Mutating a minibinder against a bacterial arsenate reductase family protein

The binder covers a surface of loops and short helical stretches on an arsenate reductase family protein from Bacteroidota. This surface includes a loop bearing threonine and cysteine, an exposed leucine, and several lysines and arginines. All structures and effects on binding described here come from prediction, with nothing measured in a laboratory.

Target sequence: MKKVFYLSTCSTCIRIIKEVSFPSDIDWIDVKSNPIGEEDLTKLYLKTGSYEAVFSKRALKFSAIKDSLTDDKSYRAWLLKEYTFLKRPIIVYDDFISVGSDKKAVEALKIKFGSA

Starting binder, 81 residues: MRRLSREEIRELKEAIELAKRVLRKMMRNGELKPPEEDVREIARLGSKFHPEITEERIKEMGLEAIDDIITYLEEMLKENQ

Here is the predicted structure of the unmutated complex.
Amino acid sequence: MKKVFYLSTCSTCIRIIKEVSFPSDIDWIDVKSNPIGEEDLTKLYLKTGSYEAVFSKRALKFSAIKDSLTDDKSYRAWLLKEYTFLKRPIIVYDDFISVGSDKKAVEALKIKFGSA
Amino acid sequence: MRRLSREEIRELKEAIELAKRVLRKMMRNGELKPPEEDVREIARLGSKFHPEITEERIKEMGLEAIDDIITYLEEMLKENQ
Repeated sequence: MKKVFYLSTCSTCIRIIKEVSFPSDIDWIDVKSNPIGEEDLTKLYLKTGSYEAVFSKRALKFSAIKDSLTDDKSYRAWLLKEYTFLKRPIIVYDDFISVGSDKKAVEALKIKFGSA
Repeated sequence: MRRLSREEIRELKEAIELAKRVLRKMMRNGELKPPEEDVREIARLGSKFHPEITEERIKEMGLEAIDDIITYLEEMLKENQ
């Protein structure tokens, strides 16, 4: 798996993408246009051990559904239904995975791929 | 689920169109933060439909907030048509 899951309207996401020297064989997935499917989401789970680990609580819809998030199945179900719940960016390159936009995640990306 | 009146549906469409206009302008110009007047107007029109559609949220999240607002309001419109 060699993919970047991103959102073009997320300014932090776009900044991170521009700061890292990604390989040319990586697939760029705008999650609004191409919502994550079951196969890719399963691969993210296998690498992180948790659907909650890739779940973002920032979307407006979160307040309406937060009480329904009772187990891994409920996180998985919502991640498949609504692109706004997927954390971004997510970078997968073979064994490597980075989730989110915090400084440690950006540092790991630059160590792995180099600064642009 | 609350059904919206004809007037509320018109207002919802107005909010969606404003937010889309602002998003398109920002994307075209490469702008990450909306002008304060646009922030106030989106929040004014949108807050009727969700209490977290606020100036503070739009200022904090920028383009992403506006995109999320459009997505949310369009789903609401679809459920009422």

Each variant is built on the best design so far, called the reference, and compared with it. Mutations always refer to the binder.

The first variant is I53R, at a loop isoleucine that rests against target L60. It is computed to be strongly unfavorable, and no reliable binding pose emerges. A long, charged arginine is probably a poor replacement for a compact hydrophobic neighbor of that leucine.

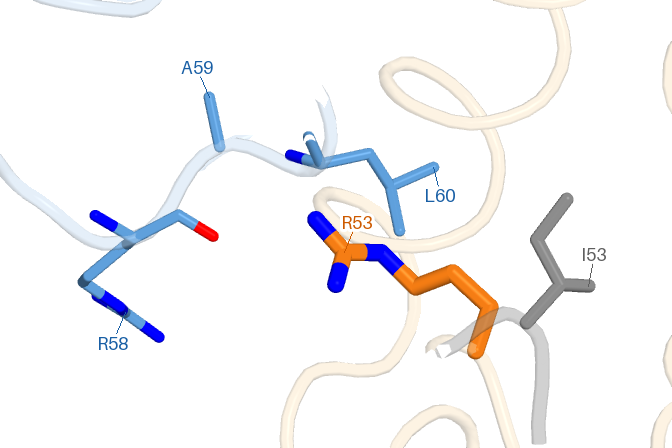
I53R laid onto the reference pose near target R58, A59 and L60, with the old side chain gray, the new one orange and target residues blue. These views use one predicted model apiece and draw its polar contacts as dashes; the text follows the consensus of the predictions, so the two can differ.

H50L and E64H come together. Binder H50, in a loop, lies against target L60 and hydrogen bonds to its backbone and to S63. Binder E64, on helix 4, touches target C10, pairs backbones with T9 and forms salt bridges with R58 and R88. The computed effect is very unfavorable, leaving the pose uncertain. Leucine cannot make side-chain hydrogen bonds and histidine lacks the negative charge, so either could be responsible.

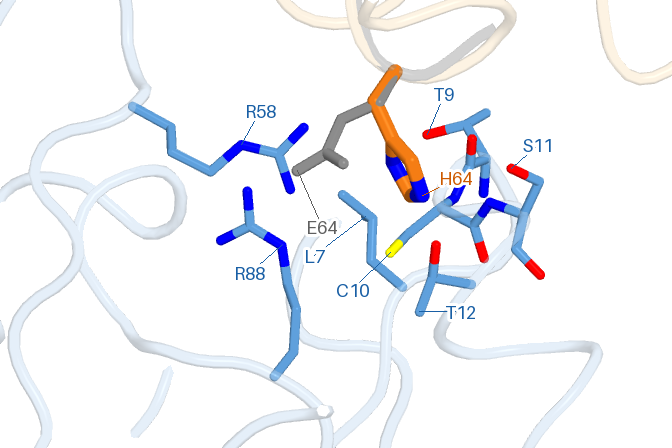
E64H laid onto the reference pose near target T9, C10, R58 and R88.

Next are N29K and E75S. Binder N29, on helix 1, has no steady target contact, while E75, on helix 4, forms a salt bridge with target K61 but sits near the like-charged E82. This pair is computed to be favorable and becomes the reference. Binder K29 stays clear of the target, and S75 only grazes K61. Relief of repulsion may outweigh the lost salt bridge, though neither mutation is tested alone.

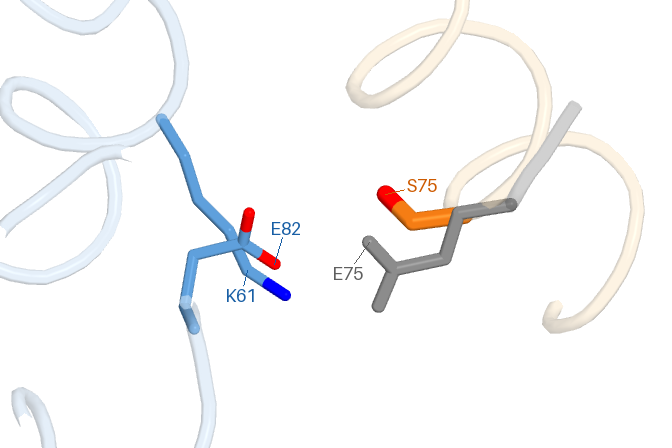
E75S beside target K61 and E82.

M27L alters a helix 1 residue touching target T9, and D68E lengthens a helix 4 aspartate that contacts target A59 and L60 and hydrogen bonds to the L60 backbone. Together they are computed to be unfavorable. Binder L27 loses its contact, while E68 keeps the old ones and reaches target T84. Although binder E64 gains packing on T9, the hydrogen bonds from D67 to target T9 and from T71 to target Y83 disappear, as does I69's contact with L60. The longer acid may displace helix 4.

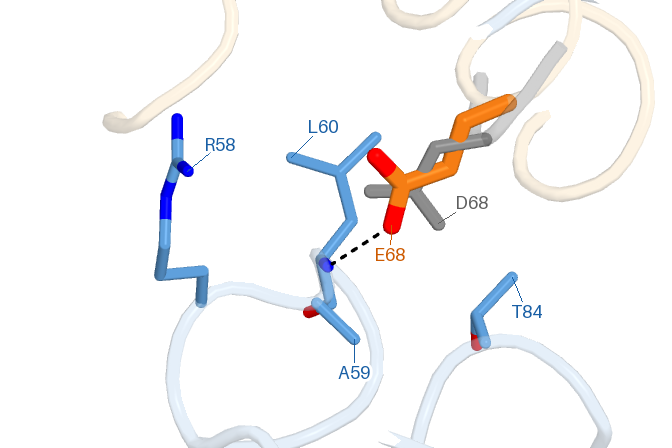
D68E with target R58, A59, L60 and T84.

Another variant combines L23V and D67I. Binder L23, on helix 1, brushes target T9 and K32. Binder D67, on helix 4, contacts both, hydrogen bonds to T9 and Y83, and forms a salt bridge with K32. The computed result is unfavorable. V23 loses touch, and I67 keeps only the packing. Binder L32 takes over from M27 against T9, and T71 loses its bond to Y83. Removing the aspartate's polar interactions is a plausible cause.

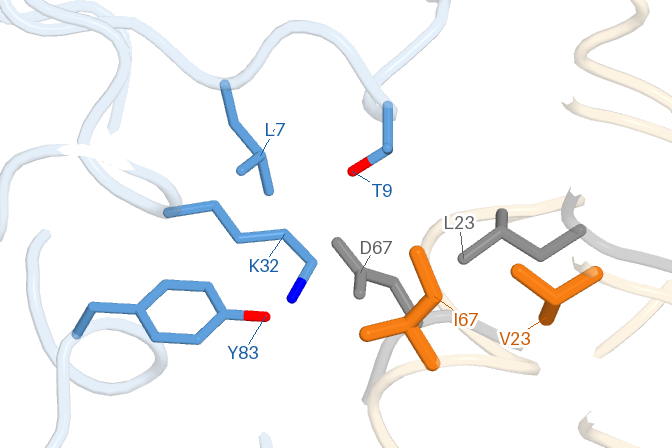
D67I and L23V near target T9, K32 and Y83.

E64K is paired with Y72F. In this reference, binder E64 contacts target L7 and C10, with its backbone bond to T9 and salt bridge to R88, while Y72 on helix 4 leans on target L60 and K61. The pair is computed to be highly unfavorable, with no dependable pose. Placing a positive charge beside R88 is the likelier problem, although the missing tyrosine hydroxyl may contribute.

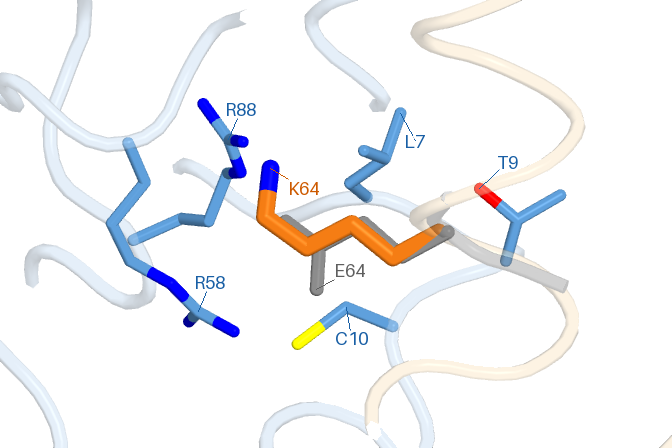
E64K laid onto the reference pose near target L7, T9, C10, R58 and R88.

L23K and D68N change the leucine at the edge of target T9 and K32 and the aspartate bonded to the target L60 backbone. Their computed effect is strongly unfavorable, and the binder finds no convincing placement. Adding a positive charge and removing a negative one may both suit this basic surface poorly.

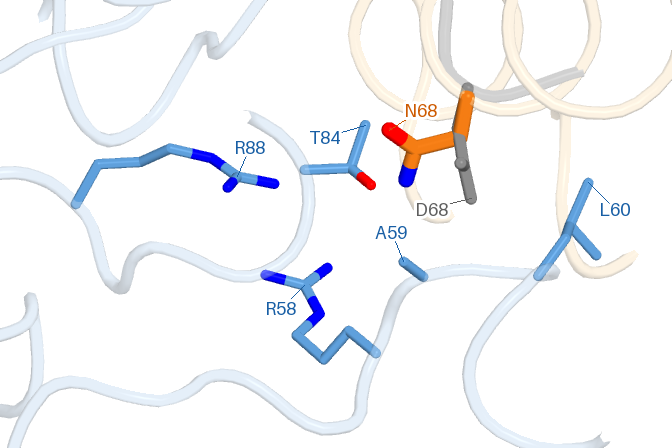
D68N laid onto the reference pose near target R58, A59, L60 and R88.

L32F enlarges a binder loop residue that touches target S11. The mutation is computed to be favorable and joins the reference. The phenylalanine spreads across target T9, C10, S11 and I14, so its broad ring probably covers surface that leucine leaves open.

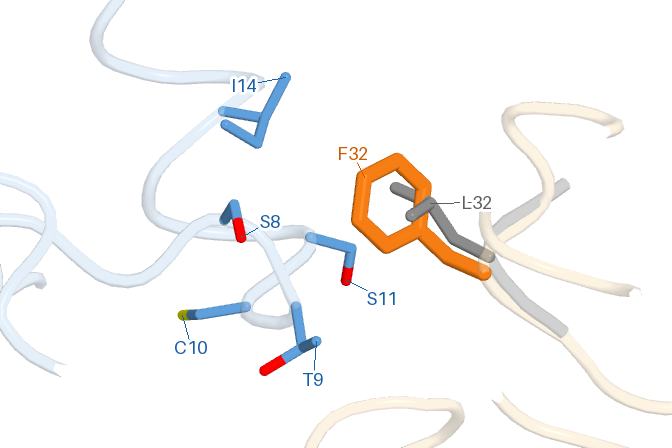
L32F with target T9, C10, S11 and I14.

E64L, on its own, replaces the glutamate that contacts target L7, T9, C10 and R88. It is computed to be unfavorable. Leucine preserves the backbone bond to T9 and the packing on C10, but gives up L7 and the R88 salt bridge. A backbone bond can survive a change of side chain, whereas a salt bridge needs the charge, which likely explains the cost.

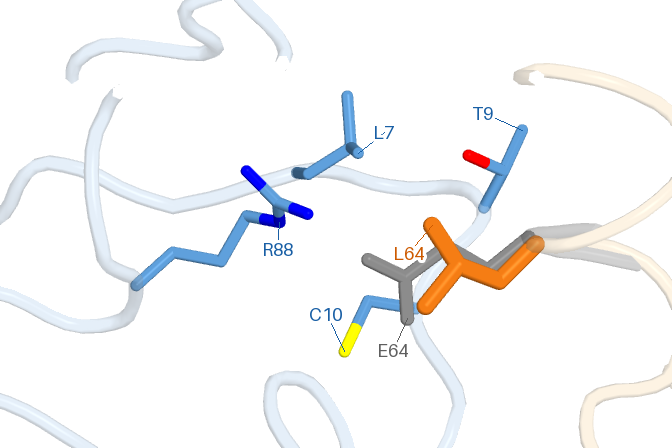
E64L beside target L7, T9, C10 and R88.

L63F puts a ring at a helix 4 position that lies against target T9. The computation finds it very unfavorable. Binder F63 still touches T9, but F32 loses its contacts with target T9, C10 and I14. The two rings appear to compete for space, so extra bulk here seems to undo packing nearby.

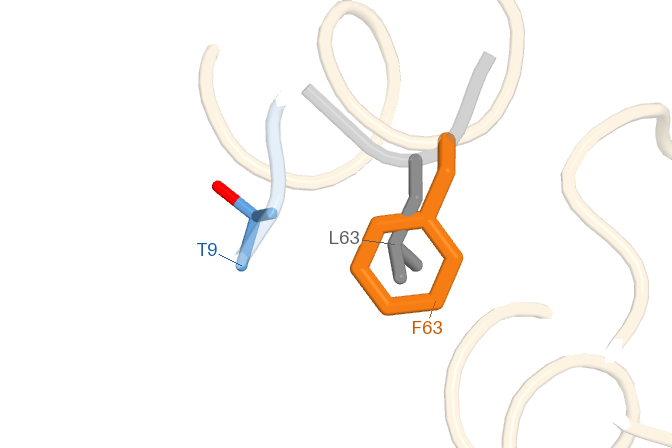
L63F next to target T9.

Combining F32A with L63F removes the ring covering target T9, C10, S11 and I14 while enlarging the leucine beside T9. This is computed to be strongly unfavorable, without a trustworthy pose. Making room at binder position 32 does not rescue F63, so a clash between rings may not be the whole explanation.

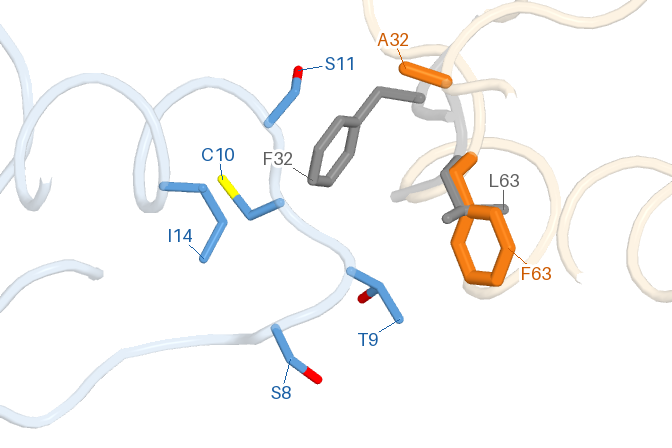
F32A and L63F near target T9, C10, S11 and I14.

F32N and D68M replace that same ring and the aspartate against target A59 and L60. The computed outcome is highly unfavorable. Binder N32 contacts only target S11, and M68 skims its surroundings without the bond to the L60 backbone. Binder H50 also loses its bond to target S63. Both sides of the interface seem to loosen, and the mutations' shares cannot be separated.

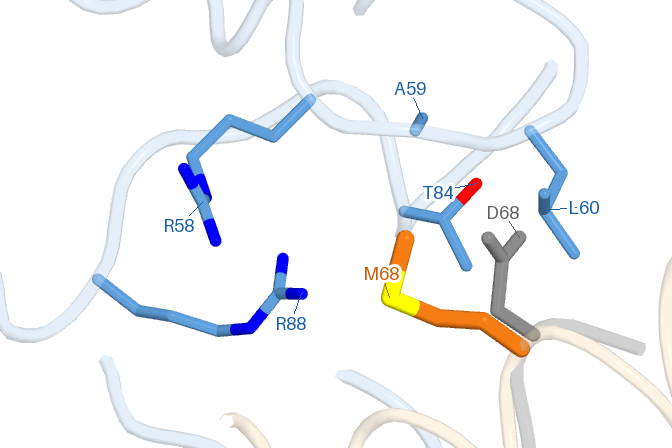
D68M among target R58, A59, L60, T84 and R88.

T71S trims a helix 4 threonine that hydrogen bonds to target Y83 and touches T84. It is computed to be about neutral, and the reference stands. Serine bonds to target K61 instead, suggesting that a small hydroxyl can trade partners here at little cost.

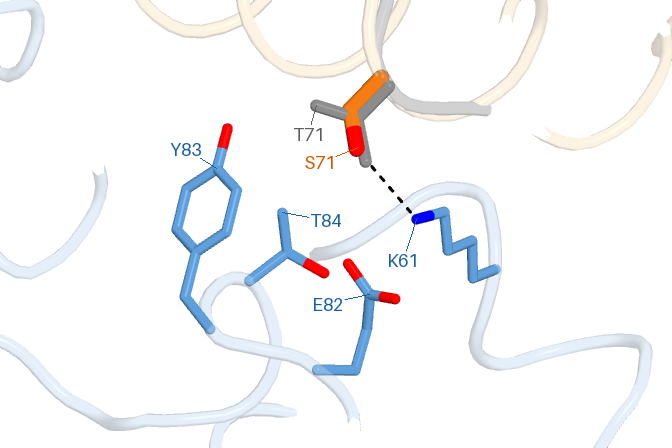
T71S with target K61, Y83 and T84.

D67W replaces the aspartate that hydrogen bonds to target T9 and Y83 and pairs with K32. The mutation is computed to be severely unfavorable. Tryptophan lies against T9 and K32 without those polar links, and binder T71 and S75 lose hydrogen bonds to target Y83 and K61, respectively. As with isoleucine, packing apparently cannot replace the acid, and the bulk may also shift the helix.

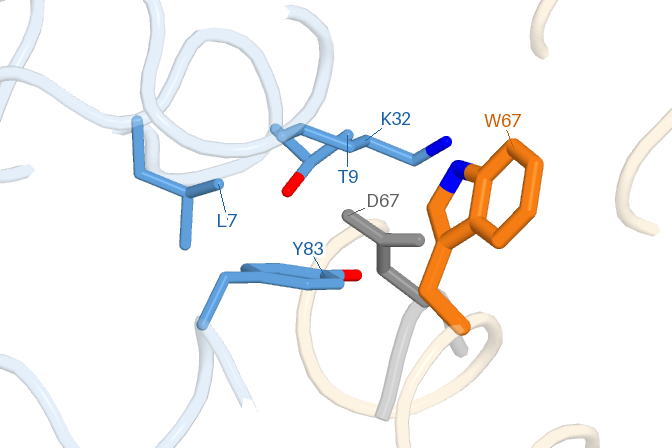
D67W beside target T9, K32 and Y83.

E64I and Y72L alter the glutamate paired with target R88 and the tyrosine against target L60 and K61. The two are computed to be very unfavorable, and no pose is well supported. The lost charge probably contributes, while isoleucine's branched shape or the missing aromatic ring could add to the damage.

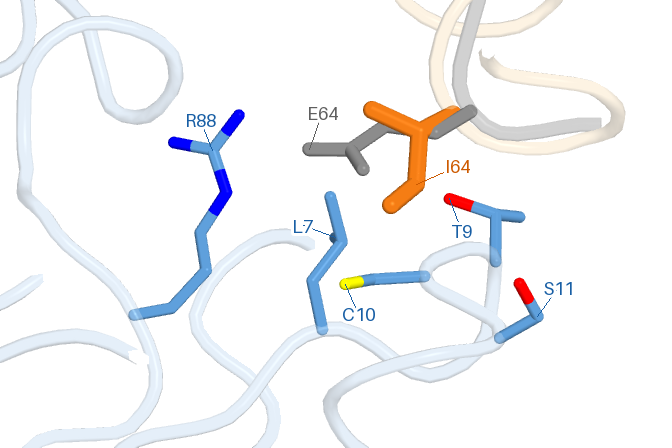
E64I laid onto the reference pose near target L7, T9, C10 and R88.

E52K changes a binder loop residue that only skirts target L60, and M76L a helix 4 residue with no steady target contact. The pair is computed to be favorable and is carried forward. K52 remains marginal and L76 stays off the target, so the contacts do not explain the gain.

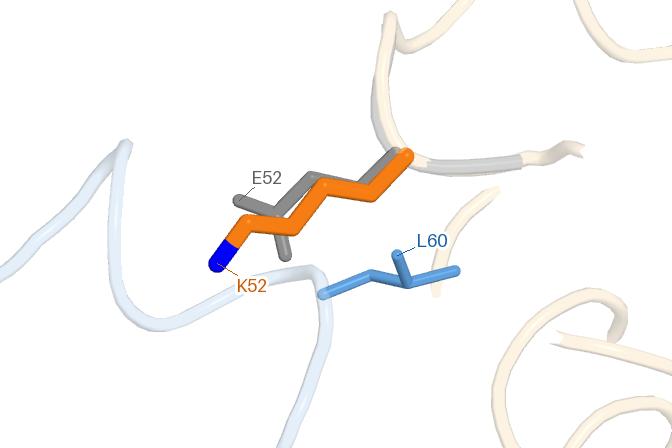
E52K near target L60.

F32A alone strips the ring from target T9, C10, S11 and I14. Its computed effect is unfavorable. Alanine keeps no steady contact, supporting the inference that this position benefits from a side chain large enough to cover the patch.

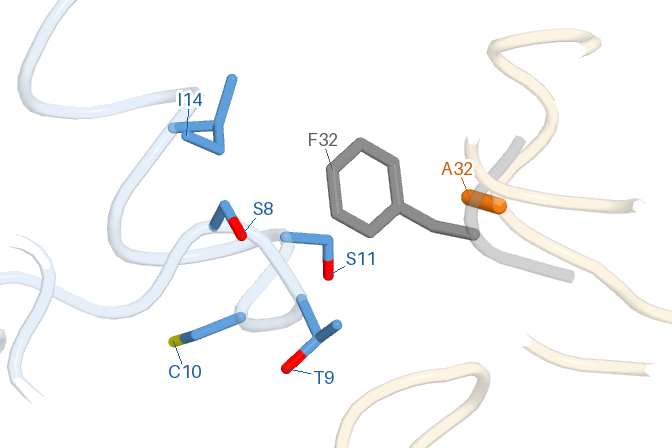
F32A with target T9, C10, S11 and I14.

The best design overall carries N29K, L32F, E52K, E75S and M76L. It is computed to be far more favorable than the start, with a confidently predicted interface.

Final sequence: MRRLSREEIRELKEAIELAKRVLRKMMRKGEFKPPEEDVREIARLGSKFHPKITEERIKEMGLEAIDDIITYLESLLKENQ

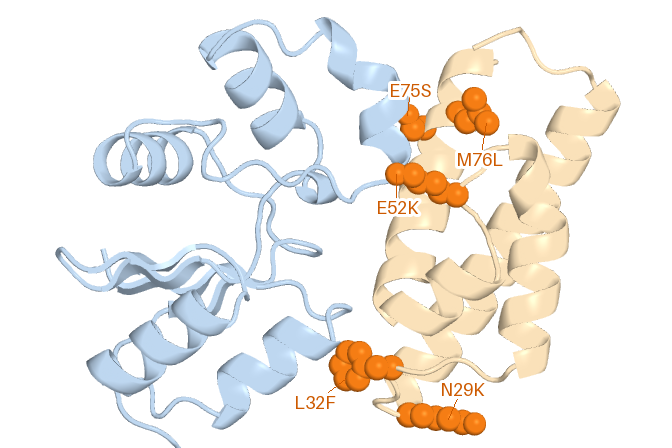
The final complex, with the target pale blue, the binder pale orange and side chains that differ from the start as orange spheres.

The predictions favor a binder that holds two neighboring patches. Over target T9 to I14, they favor phenylalanine at binder position 32, with leucine at 63 and M27 alongside. Around target L60, they favor keeping binder I53 hydrophobic, in a collar that includes H50, R57, I69 and Y72.

Acids on helix 4 carry much of the polar interface: binder E64 faces target R88, D67 links target T9, K32 and Y83, and D68 meets the L60 backbone. Every variant altering one of them is computed to be unfavorable, although D68 changes only alongside other mutations. Small hydroxyl side chains suit binder positions 71 and 75, the latter judged only in a pair. The predictions argue against removing those acids, placing arginine at 53, shrinking the ring at 32, or adding bulky aromatics at 63 or 67.